# Problems at the acylphosphatase interface: reading a minibinder residue by residue

## The starting design and how it sits

The target is an acylphosphatase from a Lentisphaerota bacterium, one of a family of small enzymes that hydrolyse acyl phosphates. The binder is a 66-residue helical minibinder. Everything below is in silico: structures and outcomes alike are computed, with binding judged by how a model rates the interface, and nothing is measured.

Target sequence: MSPKNNVRREVYFSGQVQGVGFRYTVMRLAANREVTGFVRNLPDGRVQMIAEGASGEIDRLLDGIRDAMGGYVQDEETTEASATGEFLTFGVR

Starting design: SQREAIMADMAEAVRKADAEGNEEKLEQILAGDFGEMSISVFEKLLPEVGPETQALIREAIRELRQ

Modelled complex:
């Protein structure tokens, strides 16, 4: 895996996504992947995830989130860009 | 259920981080946004962990009750 091919995905989850262990679940799944970034609750009730890594690693992270939490998620919105390299780890904010 | 599985996984992660003395990991786990329904699970963890972890769990419970 090469850092120069990394992408940045900004993902917004809507639904019953706060207060259900969503951020914990994302953190636990991300710990098993070569991804950096963070997950946080937004004041409007959504959850924001910023993930940087190889596209396949982020795809697998998202698949894991859907498998674990799909019953709570009503919608996902995604924006993709080149990775910034600004994160050292993946954490909860 | 999915929620029961998530809570069981969280409880085990807390036990492991406590045993390792990993306060940073504990703070990340406890910031996982579990809501008031998690309070009973946190309370059951109190006798299983050391005093520093108990303090973190009690703070998490206090914040959930506000």
């Amino acid at each position: 895996m090469s850092p120069k091919n990394n992408v940045r995905r900004e993902v917004y989850f809507s639904g019953q996504v706060q207060g259900v262990g969503f951020r914990y679940t994302v953190m636990r799944l991300a710990a098993n992947r070569e991804v950096t970034g963070f997950v946080r609750n937004l004041p409007d009730g959504r959850v924001q995830m910023i993930a940087e890594g190889a596209s396949g690693e982020i795809d697998r992270l998202l698949d894991g989130i859907r498998d674990a939490m799909g019953g709570y998620v009503q919608d996902e919105e995604t924006t993709e860009a080149s990775a910034t390299g600004e994160f050292l780890t993946f954490g909860v904010r | 259920s999915q929620r029961e599985a998530i809570m069981a996984d969280m409880a085990e992660a807390v036990r492991k981080a406590d045993a390792e003395g990993n306060e940073e990991k504990l703070e990340q786990i406890l910031a996982g946004d579990f809501g008031e329904m998690s309070i009973s699970v946190f309370e059951k963890l109190l006798p299983e962990v050391g005093p520093e972890t108990q303090a973190l769990i009690r703070e998490a419970i206090r914040e959930l009750r506000q």

The binder meets the target with helix 1, the end of helix 2 and the loop that follows. On helix 1, binder Asp9 hydrogen-bonds to target Tyr24 and forms a salt bridge with target Arg28. Met10 rests on Tyr24, Ile6 on target Met69 and Arg3 on target Val20, while Gln2 hydrogen-bonds to the backbone of target Ala68.

On helix 2, Gln28 touches target Met27, Ile29 touches Tyr24, and the backbone of Ala31 bonds to target Arg23. In the loop, Gly32 pairs backbone to backbone with Tyr24. Asp33 bonds to target Gly19, Val20, Gly21 and Asn41, and Phe34 lies against Gly21 and Tyr24.

Each round mutates the incumbent, the best design so far.

## The loop and the end of helix 2

Problem. I'm tempted to drop F34E, a loop mutation, from the panel. Would that mean missing a better binder?

Solution. No, drop it; predicted binding declines, and the incumbent stays. Phe34 packs against target Gly21 and Tyr24. With Glu34 the model settles on no reliable placement, so no new contacts can be read. A likely reason is that a charged side chain is a poor substitute for an aromatic one beside Tyr24.

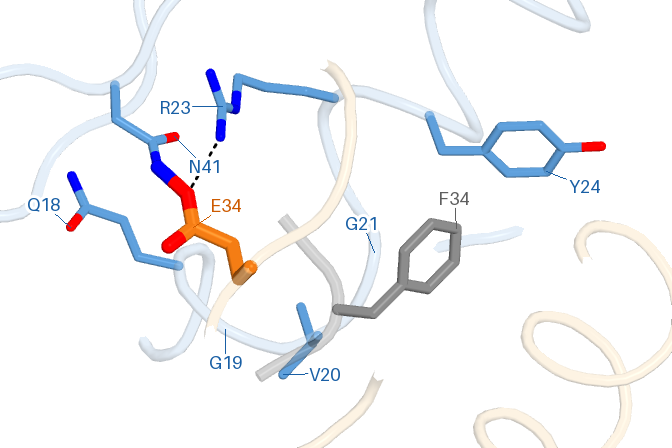
Close-up of F34E, with the old side chain in gray, the new one in orange and target residues, including Gly21 and Tyr24, in blue. Each close-up shows one of several predicted models, with close polar atoms joined by dashes; the text counts only contacts that most of the models share.

Problem. Is A31G, at the end of helix 2, a neutral change as far as binding goes?

Solution. Yes, neutral by prediction; the incumbent stays. Ala31's backbone hydrogen bond to target Arg23 gives way to faint contact with Arg23 and Val92. Glycine merely removes a small methyl group, which may be why so little changes overall.

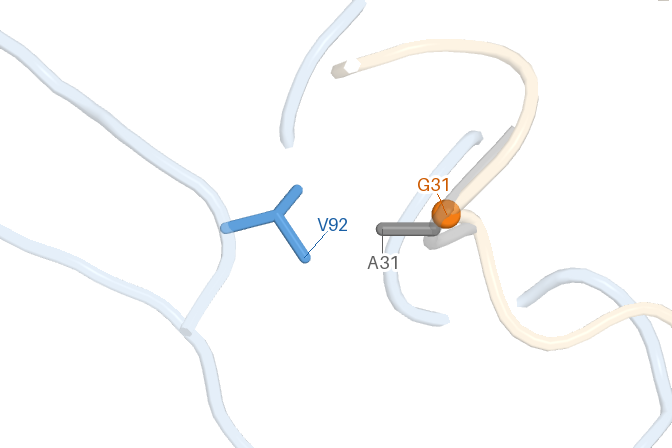
Close-up of A31G, with target Val92 drawn.

## The start of helix 1

Problem. Put simply: after the Q2Y mutation near the start of helix 1, is binding to the target going down?

Solution. No, it is expected to stay level, and the incumbent is kept. Gln2's side chain loses its bond to the backbone of target Ala68. Tyr2 instead bonds to target Thr25 and packs against Met69 and Tyr72, while Ile6 shifts its contact from Met69 to Tyr24. The new contacts seem to offset the old, as a side chain both aromatic and polar might allow.

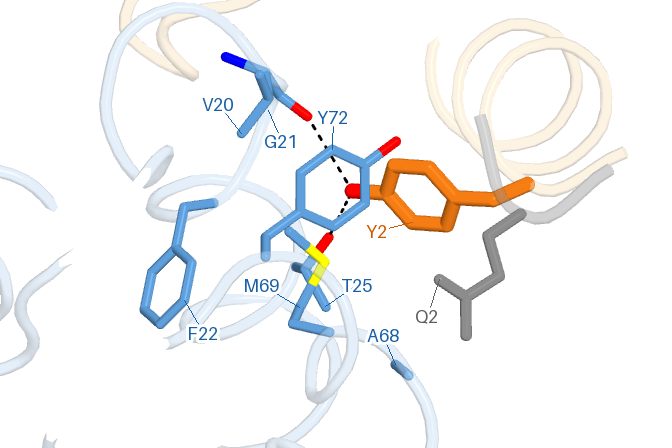
Close-up of Q2Y, with target residues including Thr25, Ala68, Met69 and Tyr72 drawn.

Problem. I'm tempted to drop the pair R3V and M10R, both on helix 1. Would that mean missing a better binder?

Solution. No, drop it; the predicted loss is large, and the incumbent stands. Arg3 packs on target Val20 and Met10 on Tyr24, but the double mutant has no dependable pose. Putting a charge where Met10 meets an aromatic ring may hurt, though the pair cannot show which mutation matters more.

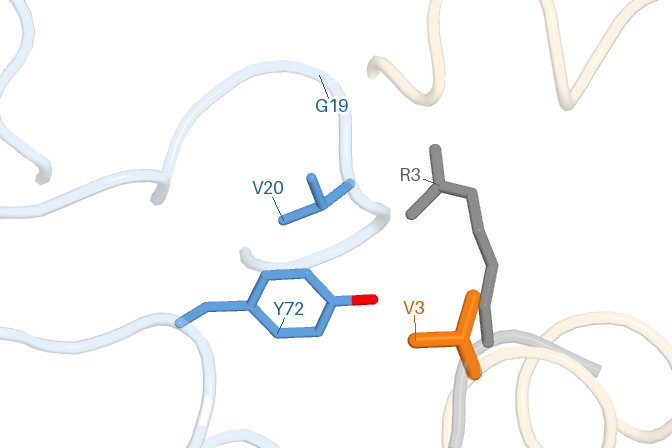
Close-up of R3V laid onto the earlier design's pose, with target Gly19, Val20 and Tyr72 drawn.

## Along helix 2

Problem. Is A31D a neutral change as far as binding goes?

Solution. Yes, neutral again in the model, so the incumbent remains. The backbone bond to target Arg23 fades to a slight touch. Meanwhile Gln2 gains contact with Met69, and Asp33 with Arg23. These small gains may make up for the loss.

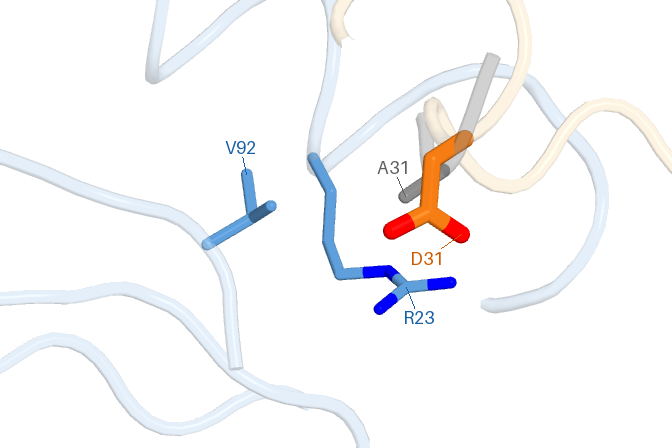
Close-up of A31D, with target Arg23 and Val92 drawn.

Problem. After K25A and E27R, made together on helix 2, is binding to the target going down?

Solution. No, it goes up instead, by prediction, and the double mutant becomes the incumbent. Neither position has a steady target contact before or after. The one recorded gain is Asp33 packing on target Arg23, some way from both mutations. The contacts don't explain the improvement, and the two mutations are not separated.

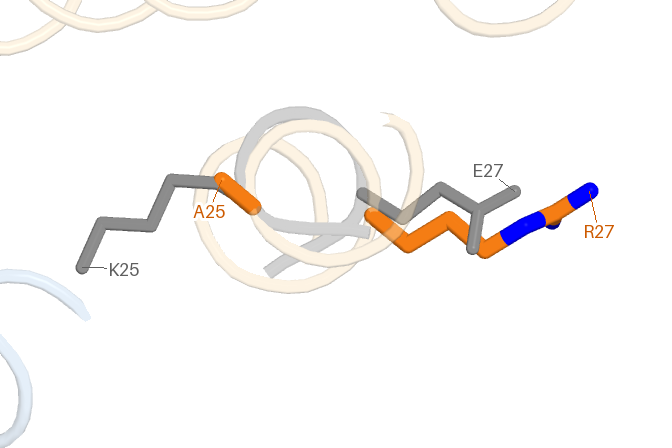
Close-up of K25A and E27R, with no target residue close enough to be drawn.

## Helix 1 and the loop together

Problem. I'm tempted to drop the pair I6M, on helix 1, and G35I, in the loop. Would that mean missing a better binder?

Solution. No, drop it; predicted binding falls far, and the incumbent stays. Met6 moves from target Met69 to Gly21 and Tyr24, and Ile35 packs on Gly19, which Gly35 only grazes. Asp33 gains a salt bridge with Arg23, but Gly32 loses its backbone pairing with Tyr24 and Asp9 its packing there. The bulk of Ile35 may disturb the loop, but this pair alone cannot prove it.

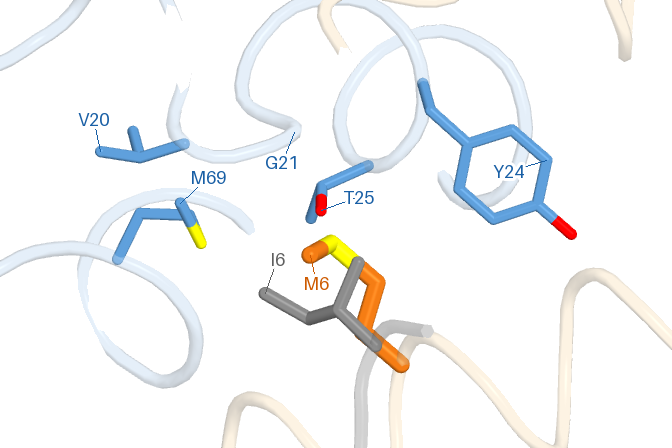
Close-up of I6M, with target residues including Gly21, Tyr24 and Met69 drawn.

Problem. Is the pair M10L, on helix 1, and F34W, in the loop, a neutral change as far as binding goes?

Solution. No, it's detrimental in the model, and the incumbent holds. Trp34 keeps Phe34's contacts with target Gly21 and Tyr24, but Leu10 only skims Tyr24, and Asp9 loses its side-chain bond to that residue. New contacts from Ala13 to Tyr24 and Gly35 to Gly19 don't compensate. The weakened hold on Tyr24 is a plausible cause; the share of each mutation is unknown.

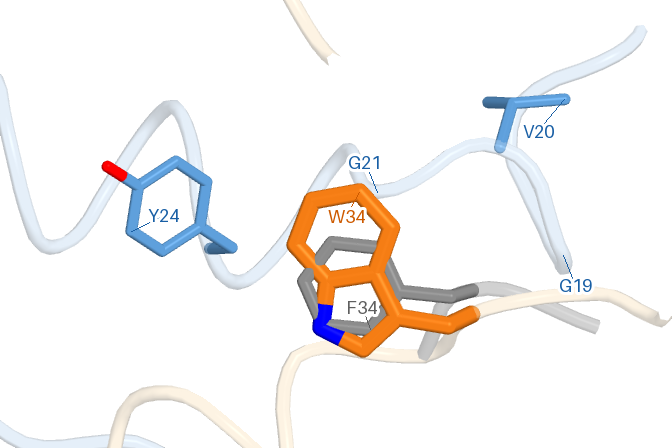
Close-up of F34W, with target Gly19, Val20, Gly21 and Tyr24 drawn.

Problem. After I6E on helix 1 and F34L in the loop, is binding to the target going down?

Solution. Yes, a long way down by prediction; the incumbent stays. Ile6 packs on target Met69 and Phe34 on Gly21 and Tyr24, and the model gives no trustworthy pose for their replacements. Glu6 puts a charge where a greasy side chain meets Met69, a likely handicap, but the effect of Leu34 cannot be told apart from it.

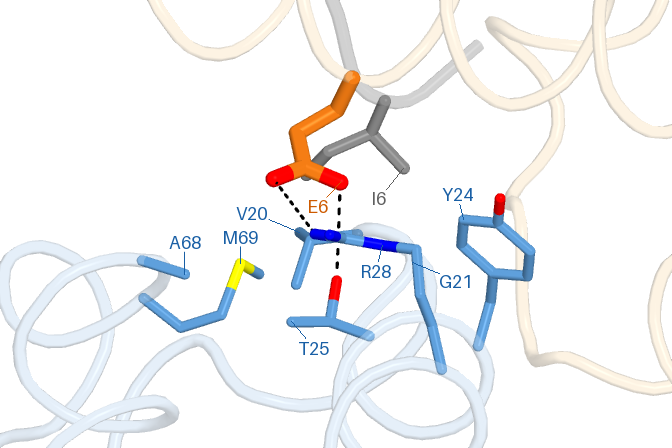
Close-up of I6E, with target residues including Tyr24, Ala68 and Met69 drawn.

Problem. I'm tempted to drop D9L with M10F, neighbours on helix 1. Would that mean missing a better binder?

Solution. No, drop it; a large decline is predicted, and the incumbent is unchanged. Asp9 holds target Tyr24 by hydrogen bonds and Arg28 by a salt bridge. Leucine has no charge to offer Arg28, which probably matters. No firm pose emerges, and Phe10's part stays open.

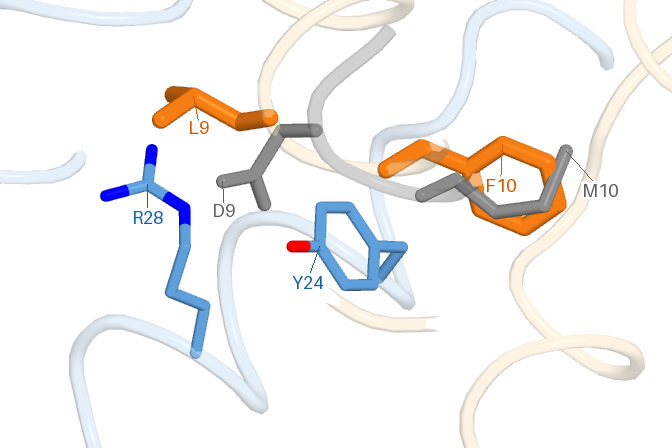
Close-up of D9L and M10F, with target Tyr24 and Arg28 drawn.

## Position 9 and helix 4

Problem. Is D9E a neutral change as far as binding goes?

Solution. No, it's detrimental by prediction, and the incumbent stays. Glu9 keeps the salt bridge with target Arg28 and still packs on Tyr24, but both hydrogen bonds to Tyr24 disappear. The charge is the same and the side chain longer, so the acid's length probably matters here.

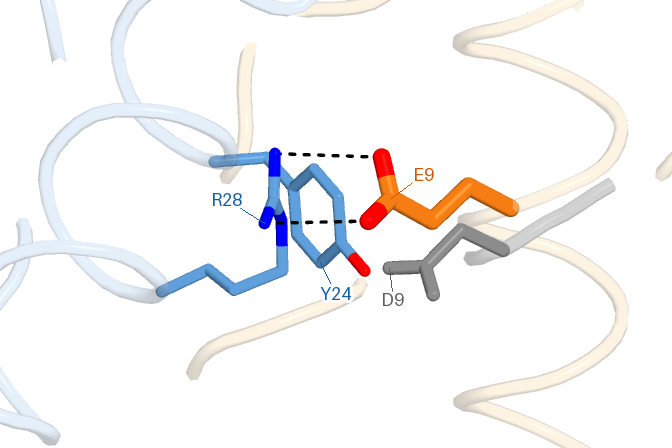
Close-up of D9E, with target Tyr24 and Arg28 drawn.

Problem. After A60L on helix 4, is binding to the target going down?

Solution. No, it is predicted to go up, and A60L joins the incumbent. Position 60 has no steady target contact with either residue. Elsewhere, Met10's backbone gains a bond to target Tyr24, while Asp9 loses packing on Tyr24 and Asp33 on Arg23. This mixed exchange doesn't account for the gain.

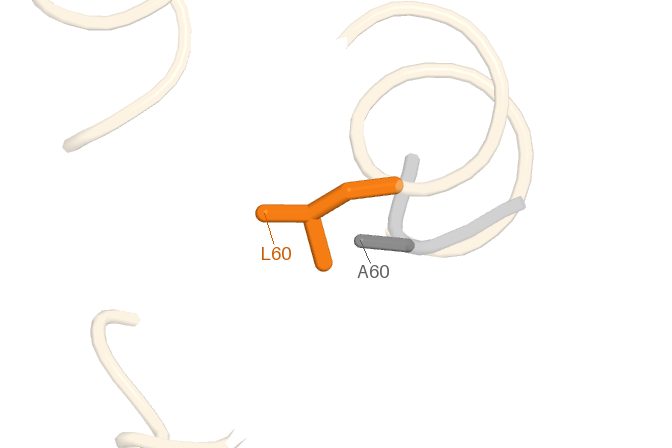
Close-up of A60L, with no target residue close enough to be drawn.

Problem. I'm tempted to drop D9E paired with F34M. Would that mean missing a better binder?

Solution. No, drop it; predicted binding falls sharply, and the incumbent stays. Asp9's bonds to target Tyr24 and Arg28, and Phe34's packing on Gly21 and Tyr24, give way to an unreliable pose. D9E is already unfavorable alone in the earlier background. Met34, greasy but not aromatic, may add to the loss, though it is never tested by itself.

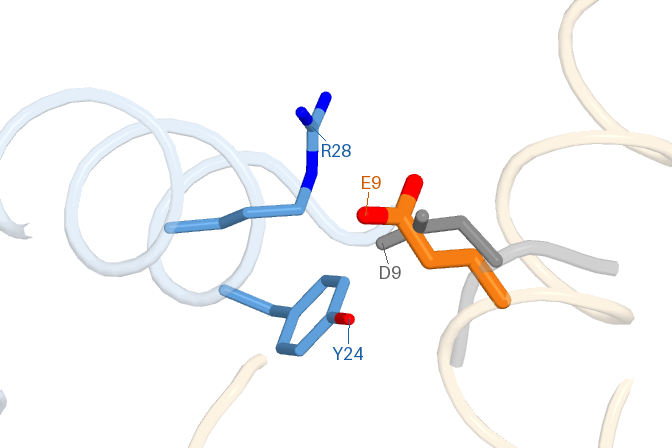
Close-up of D9E, from the pair with F34M, with target Tyr24 and Arg28 drawn.

## The outer contacts and helix 3

Problem. Is R3Y, on helix 1, a neutral change as far as binding goes?

Solution. No, it's detrimental in the prediction; the incumbent stays. In this incumbent Arg3 only lightly touches target Val20 and Tyr72, and Tyr3 does the same. Asp33 gains packing on Arg23 and Gly35 a backbone bond with Gly19, while Ala31 loses contact with Val92. That loss is small, and the contacts leave the decline largely unexplained.

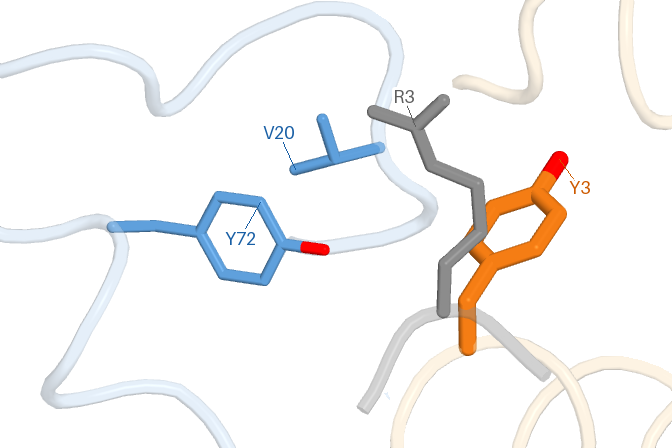
Close-up of R3Y, with target Val20 and Tyr72 drawn.

Problem. After E36P on helix 3, is binding to the target going down?

Solution. Yes, it is expected to go down, and the incumbent stays. Neither Glu36 nor Pro36 has a steady target contact, so the interface offers no explanation. Proline restricts the backbone, which might disturb the binder's own shape here, but that is only a guess.

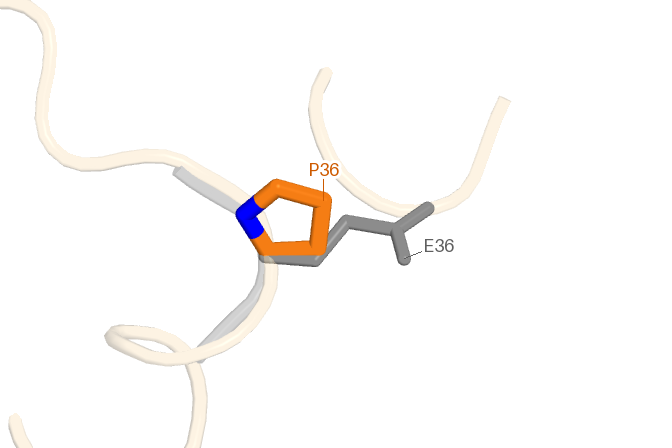
Close-up of E36P, with no target residue close enough to be drawn.

## Back to helix 1

Problem. I'm tempted to drop D9A, on helix 1, with A31E, on helix 2. Would that mean missing a better binder?

Solution. No, drop it; the predicted loss is large, and the incumbent holds. Ala9 keeps a backbone bond to target Tyr24 but loses the side-chain bond and the salt bridge with Arg28. Glu31 keeps its backbone bond to Arg23 but not its packing on Val92. Gln2 gains contacts with Asp67, Ala68 and Met69, while Met10 and Gln28 each lose a bond. Losing the acid at 9 is the likeliest cause, though A31E is not ruled out.

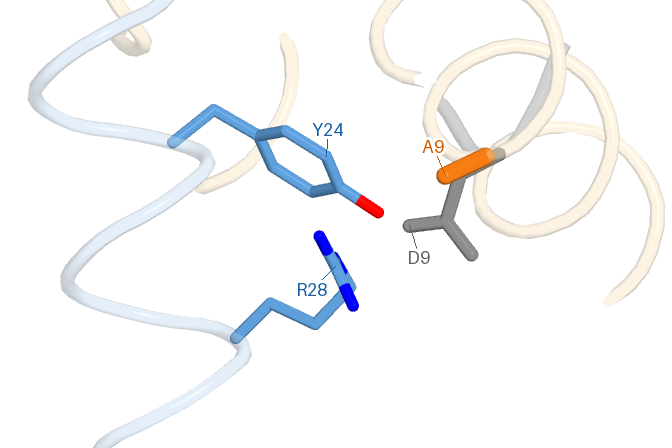
Close-up of D9A, with target Tyr24 and Arg28 drawn.

Problem. Is the pair I6M and A13L, both on helix 1, a neutral change as far as binding goes?

Solution. No, it's beneficial, with a large predicted gain, and the pair enters the incumbent. Met6 leaves target Met69 for Gly21 and Tyr24. Leu13 packs on Tyr24 and Arg28, which Ala13 barely reaches. Asp9's backbone bond to Tyr24 and Gln28's contact with Met27 are lost. Leucine's larger greasy surface probably helps, but the pair doesn't isolate it. Met6 makes the same contacts in the failed pair with G35I, so its value may depend on its company.

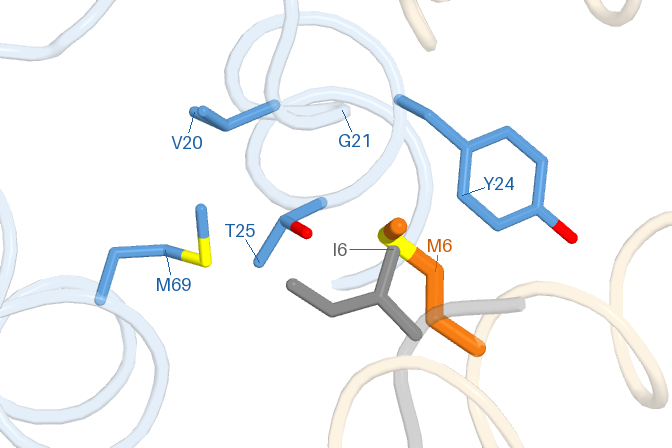
Close-up of I6M, with target residues including Gly21, Tyr24 and Met69 drawn.

## The final design and what this target wants

The last incumbent is the overall best. It carries I6M, A13L, K25A, E27R and A60L, and is predicted to bind far better than the start, with a confident modelled interface.

Final design: SQREAMMADMAELVRKADAEGNEEALRQILAGDFGEMSISVFEKLLPEVGPETQALIRELIRELRQ

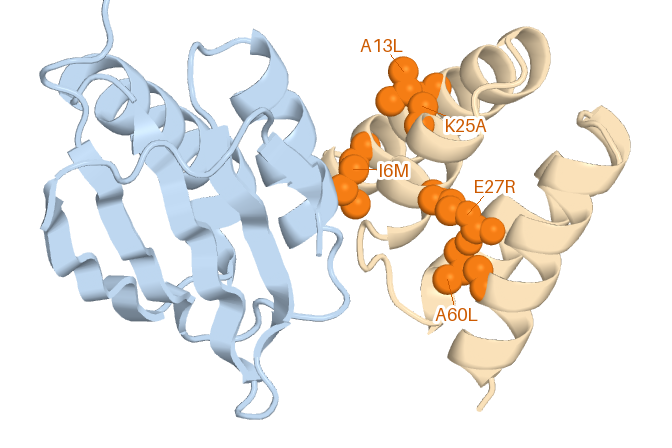
The whole final complex, with the target in pale blue, the binder in pale orange and the side chains that differ from the start as orange spheres.

The predictions favor a binder built around target Tyr24. Position 9 wants a short acid, aspartate, to reach both Tyr24 and Arg28. Glutamate loses ground even alone, and leucine and alanine fall within pairs. Position 34 favors phenylalanine: glutamate fails alone, while tryptophan, leucine and methionine fail only in company, so their own effects stay uncertain.

Positions 6, 10 and 13 suit greasy side chains. Methionine at 6 and leucine at 13 succeed together; a charge at 6 or 10 is best avoided, though each was tested only within a pair. Leucine and phenylalanine at 10 also appear only in losing pairs, so methionine is the safer choice.

Position 31 can stay small: glycine and aspartate are level with alanine, and glutamate is untested alone. Position 2 accepts glutamine or tyrosine, while position 3 favors arginine over tyrosine. The loop's Gly32 and Asp33 supply many bonds and were never mutated, so keeping them is prudent, as is avoiding bulk at Gly35. Finally, residues away from the target deserve attention: changes at 25 and 27 together, and at 60, help in the model, while proline at 36 hurts.